Redesigning a minibinder against a DUF1149 family protein

The target is a DUF1149 family protein from Tetragenococcus halophilus.

Target sequence: MGQKRDYEFERFSLGKLEFVPYPFEEGLTYEASLIPEINEDNENSARLTINFKLSSVENGNCIFYIEDTAYFTINDEFGDFDIKNETVQEMVDVVTKDIVKLVYDISIKAFDQPISLNINAQSFVEQMENN

Starting binder sequence: MSSFGDRPYVVELRWYLDEPSAELVDAARRELERHGLAPYAQVRLYWSSRRDRPEIRVRVRADSPEELERLKLRVKAVLNRILGPPQGEVFIR

Folding the sequences together gives this model.
Amino acid sequence: MGQKRDYEFERFSLGKLEFVPYPFEEGLTYEASLIPEINEDNENSARLTINFKLSSVENGNCIFYIEDTAYFTINDEFGDFDIKNETVQEMVDVVTKDIVKLVYDISIKAFDQPISLNINAQSFVEQMENN
Amino acid sequence: MSSFGDRPYVVELRWYLDEPSAELVDAARRELERHGLAPYAQVRLYWSSRRDRPEIRVRVRADSPEELERLKLRVKAVLNRILGPPQGEVFIR
């Protein structure tokens, strides 16, 4: 179990959403970055931003570009943003689930079938470790 | 040797960024680890509600003032190629 009450989710802030309904006949690939930050004026205030880019495999056309941020209150016992920590992975999943929902809800309006991403915090851990 | 949080002598080195960068934080952490400095130095990224100017801060901790000075100089040297010289240096007691 992650540390109970080490954090509370506060809200999302969608910084960027770009959608172009390019076809993707050979599949999709994604790139993502995770940017954890602490508020300079309140060390109990944190945020996690994911910059997420979804592209067609065959030509690299960018279908989605999303910058989504989740804000959290963290307690004094909260450690560092270590992606291997289960609590941090839970917080990453909060943002990841929001991105998956955005992609689904928007793509269903533009394609014959929605884009259902099967990604979670572990997917980002694996992608970041491979880079 | 004490855990990182238990060491009483602390200096915080600061760099201002034009935009937040997890890549720079990760690069800094990897370079510190490569030089055996990871146990003595914590890298974090900060945002400001008042200014649109993110900041990397590195807290260096040591068990004595002499050790702190040596570690501070090593951390500055190791990170110079990635971040340049720090733009701020604050001793925390």

Every structure and binding outcome described here is computed rather than measured.

Step 1. G5F, in a binder loop, makes the design far more likely to bind, by the model. Glycine has no lasting contact with the target, whereas the phenylalanine ring rests against target E77. Two other binder residues also engage target D80, R29 through a salt bridge and V43 through a backbone hydrogen bond, so the ring may help seat this whole side of the binder. The variant becomes the working design.

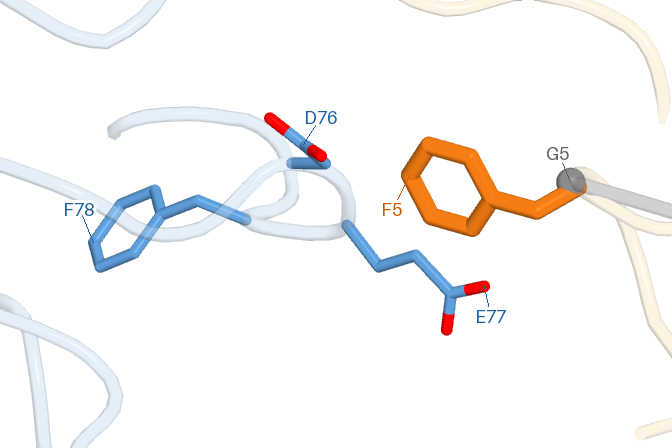
G5F near target D76, E77 and F78, with the old binder overlaid on the new pose, the old side chain gray, the new one orange and target residues blue. Each close-up shows one of several predicted models, with close polar atoms joined by dashes; a bond that most other predictions lack is treated as absent in the text.

Step 2. With R44K/W47Y/S48Y, the model finds binding far less likely. In the working design, R44 on the binder's second strand hydrogen-bonds to the backbone of target F78 and G79. Binder W47 lies across a broad target patch including E37, I38, R47 and Y71, and loop residue S48 hydrogen-bonds to target E40. The variant cannot be placed reliably. Shrinking the tryptophan is a plausible cause, though either other change could contribute, and all three are dropped.

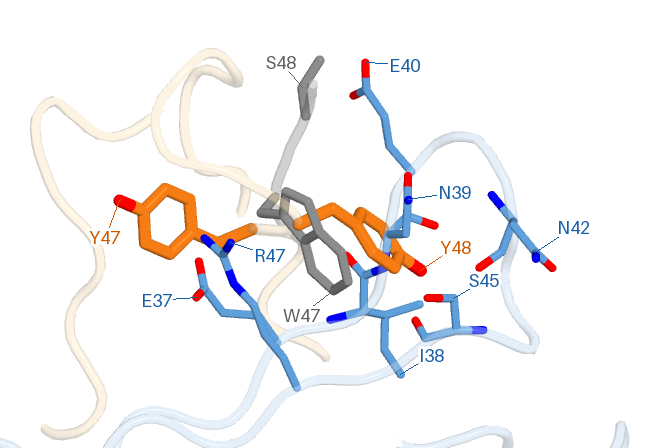
W47Y and S48Y overlaid on the earlier pose, near target E37, I38, N39, E40 and R47.

Step 3. N80L leaves the design about as likely to bind, according to the model. Position 80 is in the binder's second helix, and neither asparagine nor leucine keeps hold of the target from there. Binder R44 picks up a contact with target I38, to no evident benefit. The working design keeps its asparagine.

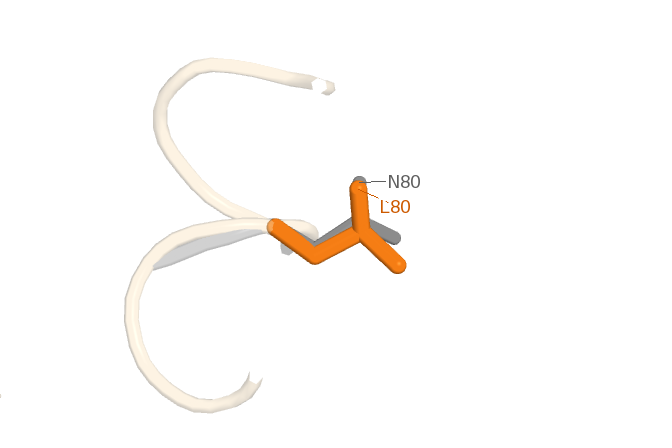
N80L, with no target residue near enough to draw.

Step 4. The model rates A22P/Q42M/R53Q more likely to bind. In the binder's first helix, A22 only grazes the target, while proline settles against target I35. On the second strand, methionine keeps the glutamine's contact with target D80 and adds G79. Binder loop position 53 has no steady partner either way. Meanwhile binder R44 trades its hydrogen bond to target G79 for a salt bridge with E43 and contacts with I38 and D80. Closer packing may explain the gain, and all three changes enter the working design.

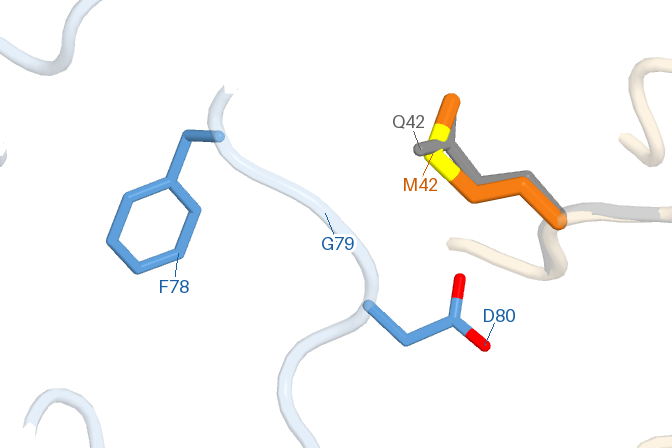
Q42M beside target F78, G79 and D80.

Step 5. F5R/P20E/E55H is far less likely to bind, by the model. Arginine still lies against target E77, and histidine on the binder's third strand removes a negative charge beside target E40. The new loop glutamate, however, sits by the hydrophobic target I35 and the like-charged E37, which may cost more than its salt bridge with target R47 repays. Binder R44 also loses contact with target D80 and F81. No single cause is isolated, and the variant is set aside.

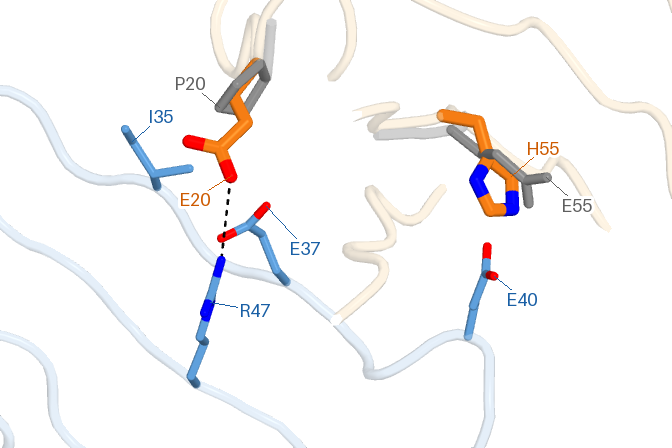
P20E and E55H with target I35, E37, E40 and R47.

Step 6. Binding becomes far less likely in the model after F5E/D26Y/Y46L. Glutamate at position 5 loses the contact with target E77, as might be expected of two acids. Leucine on the second strand still touches target I38 and E40 but cannot supply the tyrosine's hydrogen bond to E43. Binder V43 loses its hydrogen bond to target D80, and binder R29 shifts toward target F81 and D82. The first helix gains a firmer contact, from Y26 to target M128, but the set is not kept.

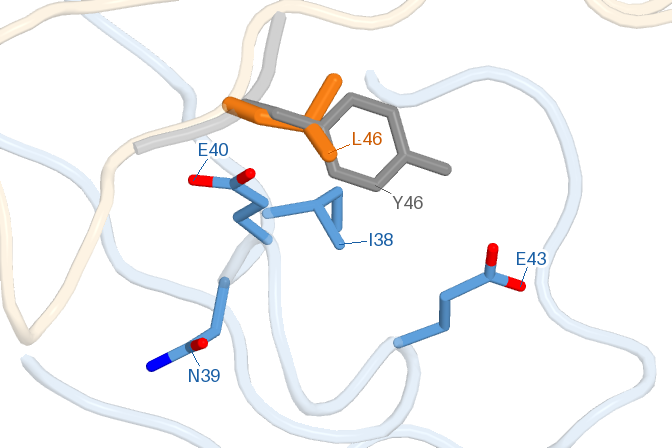
Y46L among target I38, N39, E40 and E43.

Step 7. M42P/R50V/E55A gives a design that the model considers far less likely to bind. No dependable complex emerges, so only the old contacts offer clues. Binder M42 lies against target G79 and D80, and proline, lacking a backbone amide hydrogen, could distort its strand. Valine cannot replace the salt bridges from binder loop residue R50 to target E40 and D41. Any relief from removing the binder's E55 charge is apparently outweighed, and the working design stands.

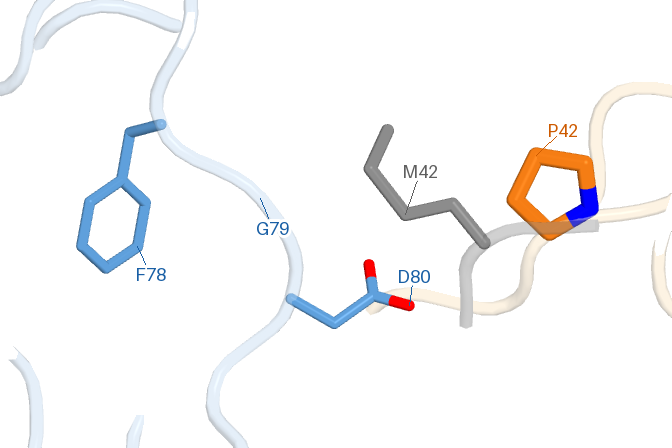
M42P next to target F78, G79 and D80.

Step 8. For R44F/W47I/E55Y, the predicted chance of binding falls sharply. Binder R44 had linked the target's E43 side chain and F78 backbone through polar bonds that phenylalanine cannot make. Isoleucine is also much too small to cover the surface under binder W47, and tyrosine adds bulk where E55 sat near target E40. The variant's placement is too uncertain to read new contacts from. As in step 2, positions 44 and 47 change together, so their roles cannot be separated. Nothing is carried forward.

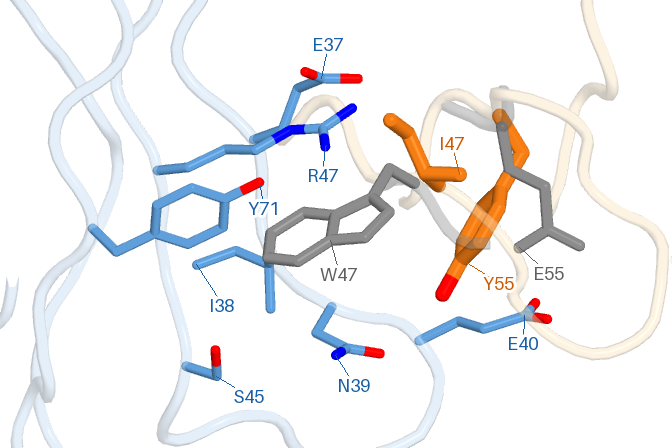
W47I and E55Y overlaid on the earlier pose, near target E37, I38, E40, R47 and Y71.

Step 9. By the model, F5K/Y46F/R59N is much less likely to bind. Lysine only brushes target E77 despite its opposite charge, suggesting that this site depends more on packing than on charge. F46 keeps the ring contacts but lacks the hydroxyl that bonded to target E43, and N59 on the third strand gives up a salt bridge to the same residue. The hydrogen bond from binder V43 to target D80 disappears too. These losses may add up, and the changes are discarded.

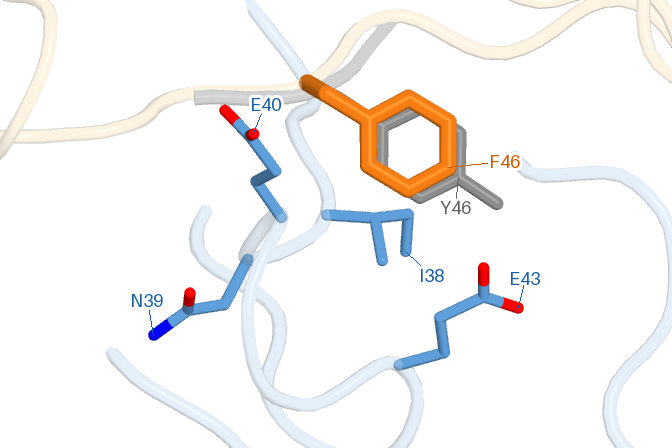
Y46F with target I38, N39, E40 and E43.

Step 10. S49D/E55Q/N80L makes binding more likely in the model. Binder E55 held a negative charge close to target E40, whereas the similarly sized, neutral glutamine hydrogen-bonds to it. In the loop after the second strand, D49 forms a hydrogen bond to target N39 where serine had no steady contact. L80 again has no partner. Given step 3, the two polar changes are the likelier contributors, though neither is tested alone. All three join the working design.

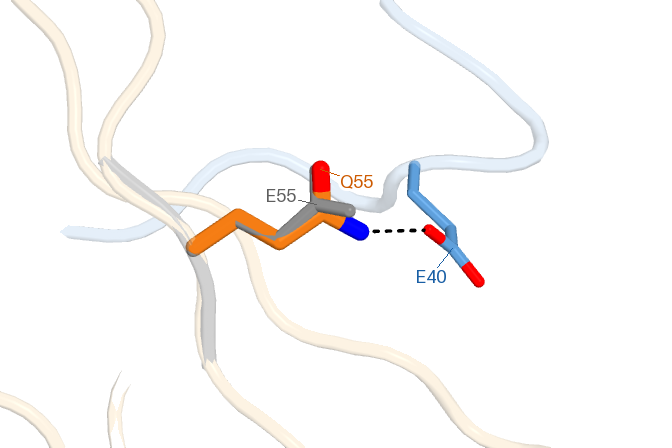
E55Q beside target E40.

Step 11. The V43M/R50F/Q55E variant is less likely to bind, by the model. Position 43 reaches target D80 through its backbone, and methionine preserves that bond. Phenylalanine at 50, however, gives up the salt bridges to target E40 and D41, glutamate at 55 restores the like-charge pairing with E40, and binder S48 loses its hydrogen bond there. A poorer charge match to this acidic loop is the probable explanation, and the working design is unchanged.

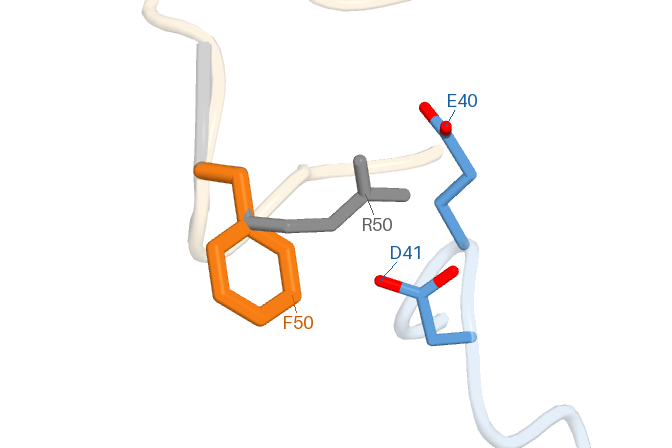
R50F near target E40 and D41.

Step 12. After R50K/I82V/F91Q, the modelled likelihood of binding is about the same. Binder positions 82, in the second helix, and 91, in the fourth strand, have no lasting target contact before or after. Lysine only skims target D41, losing the arginine's salt bridges to it and to E40. That this costs so little suggests a nearby positive charge may be enough. The changes are not adopted.

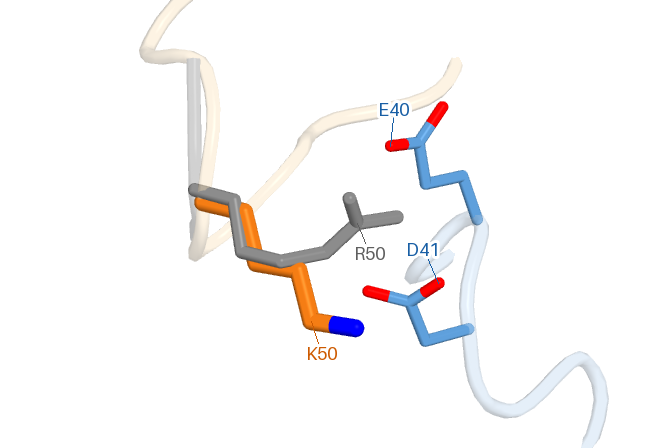
R50K near target E40 and D41.

Step 13. The model judges F5P/M42H/V43N far less likely to bind. Proline loses the ring's contact with target E77. Histidine gains a hydrogen bond to target D80 but no longer rests on G79, and D80 loses both the backbone bond from binder position 43 and the salt bridge from binder R29. The bridge from binder R44 to target E43 also goes. One new hydrogen bond seems unable to offset this wider loosening, so the variant is dropped.

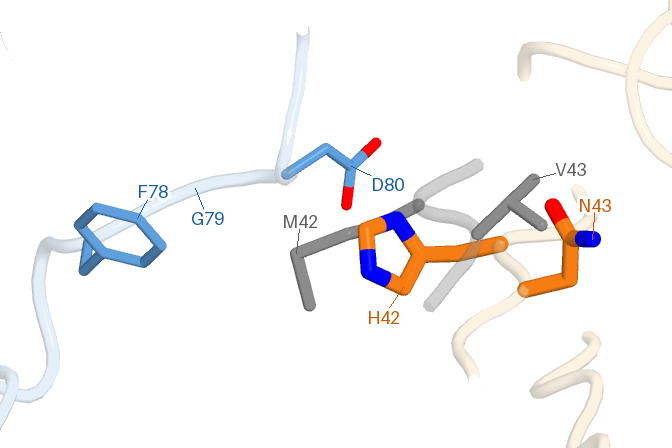
M42H and V43N alongside target F78, G79 and D80.

Step 14. F5G/D49S/R50E leaves the design far less likely to bind, in the model's estimate. Returning to glycine undoes the gains of step 1: the contact with target E77 vanishes, as do the bonds from binder R29 and V43 to target D80. Glutamate at 50 replaces two salt bridges with a like charge beside target D41. Serine at 49 keeps the hydrogen bond to target N39 this time, making the other two changes the stronger suspects. None is retained.

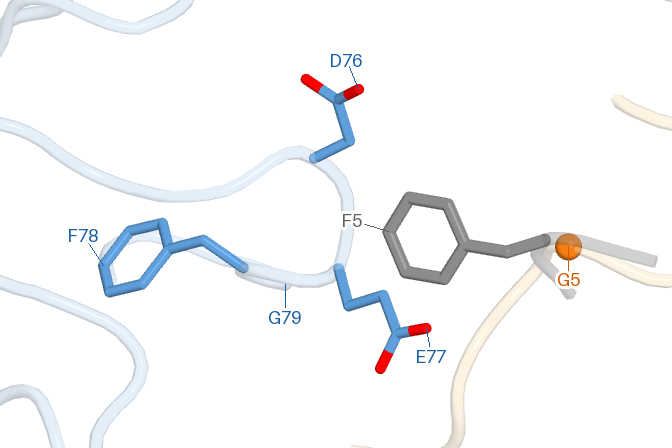
F5G with target D76, E77, F78 and G79.

Step 15. With V43N/Y46M/W47D, binding is predicted to be far less likely. All three changes fall on the binder's second strand, where V43 bonds to target D80, Y46 bonds to target E43, and W47 pairs its backbone with target I38 and E40. The model finds no convincing arrangement for the variant. Removing both aromatic rings probably strips away much of the packing, while aspartate brings negative charge to an already acidic surface. The working design stays as it is.

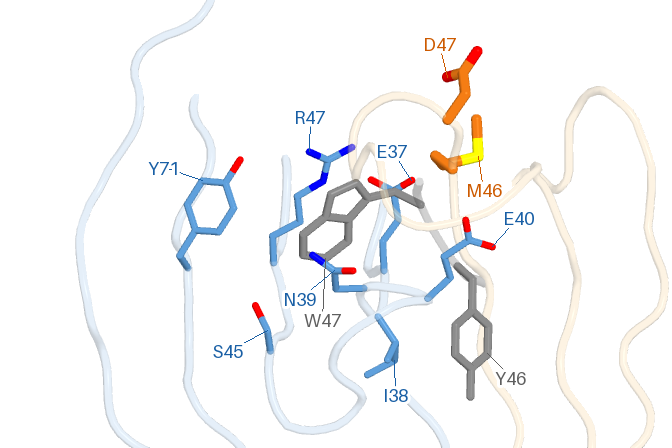
W47D and Y46M overlaid on the earlier pose, near target E37, I38, E40, R47 and Y71.

Step 16. R59Q makes the design neither more nor less likely to bind to any clear degree, by the model. Glutamine loses the salt bridge to target E43, but binder R57 on the same strand forms one instead, and binder F5 adds a contact with target G79. The neighbouring arginine may be compensating, which would make R59 dispensable. The working design keeps R59.

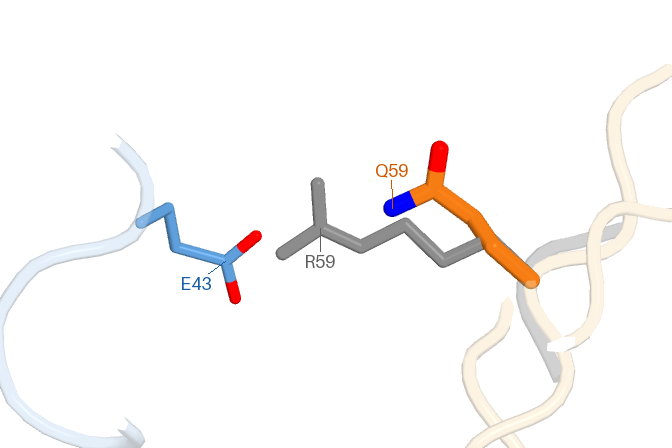
R59Q beside target E43.

The best design overall is the one from step 10, carrying G5F/A22P/Q42M/S49D/R53Q/E55Q/N80L. By the model it is far more likely to bind than the starting design, and its interface is predicted with confidence.

Final binder sequence: MSSFFDRPYVVELRWYLDEPSPELVDAARRELERHGLAPYAMVRLYWSDRRDQPQIRVRVRADSPEELERLKLRVKAVLLRILGPPQGEVFIR

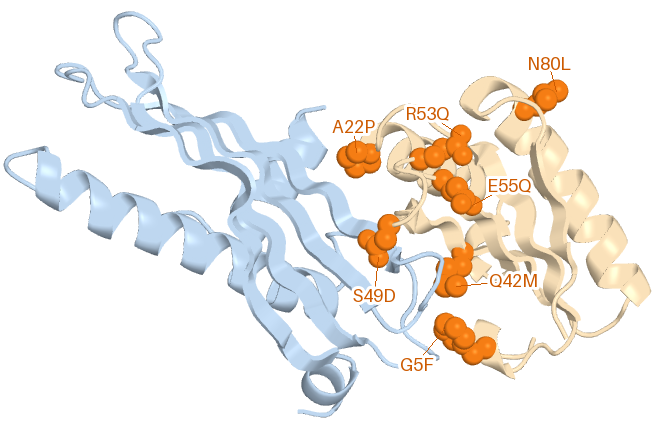
The whole final complex, with the target pale blue, the binder pale orange and side chains that differ from the start as orange spheres.

For this target, the predictions favor a binder whose second strand pairs with the backbone of target I38 and E40, here through L45 and W47. The side chains that suit this strand are a broad tryptophan at 47, a tyrosine at 46 whose hydroxyl reaches target E43, and an arginine at 44 spanning target E43 and F78. Every variant replacing one of these fares far worse, although always with other changes present.

Along the target loop from E77 to D82, the predictions favor phenylalanine at binder position 5, the only change shown to help on its own, supported by binder R29 and the V43 backbone at target D80. Binder P22 and M42 add nonpolar packing as part of a favorable set. Around target E40 and D41, the preference is for a positive charge at binder position 50 and a neutral hydrogen-bonding side chain at 55. Binder positions 59, 80, 82 and 91 tolerate the particular substitutions R59Q, N80L, I82V and F91Q. The predictions argue against acids at binder positions 5, 20, 50 and 55, proline in the pairing strand, and loss of the large rings at 5, 46 and 47.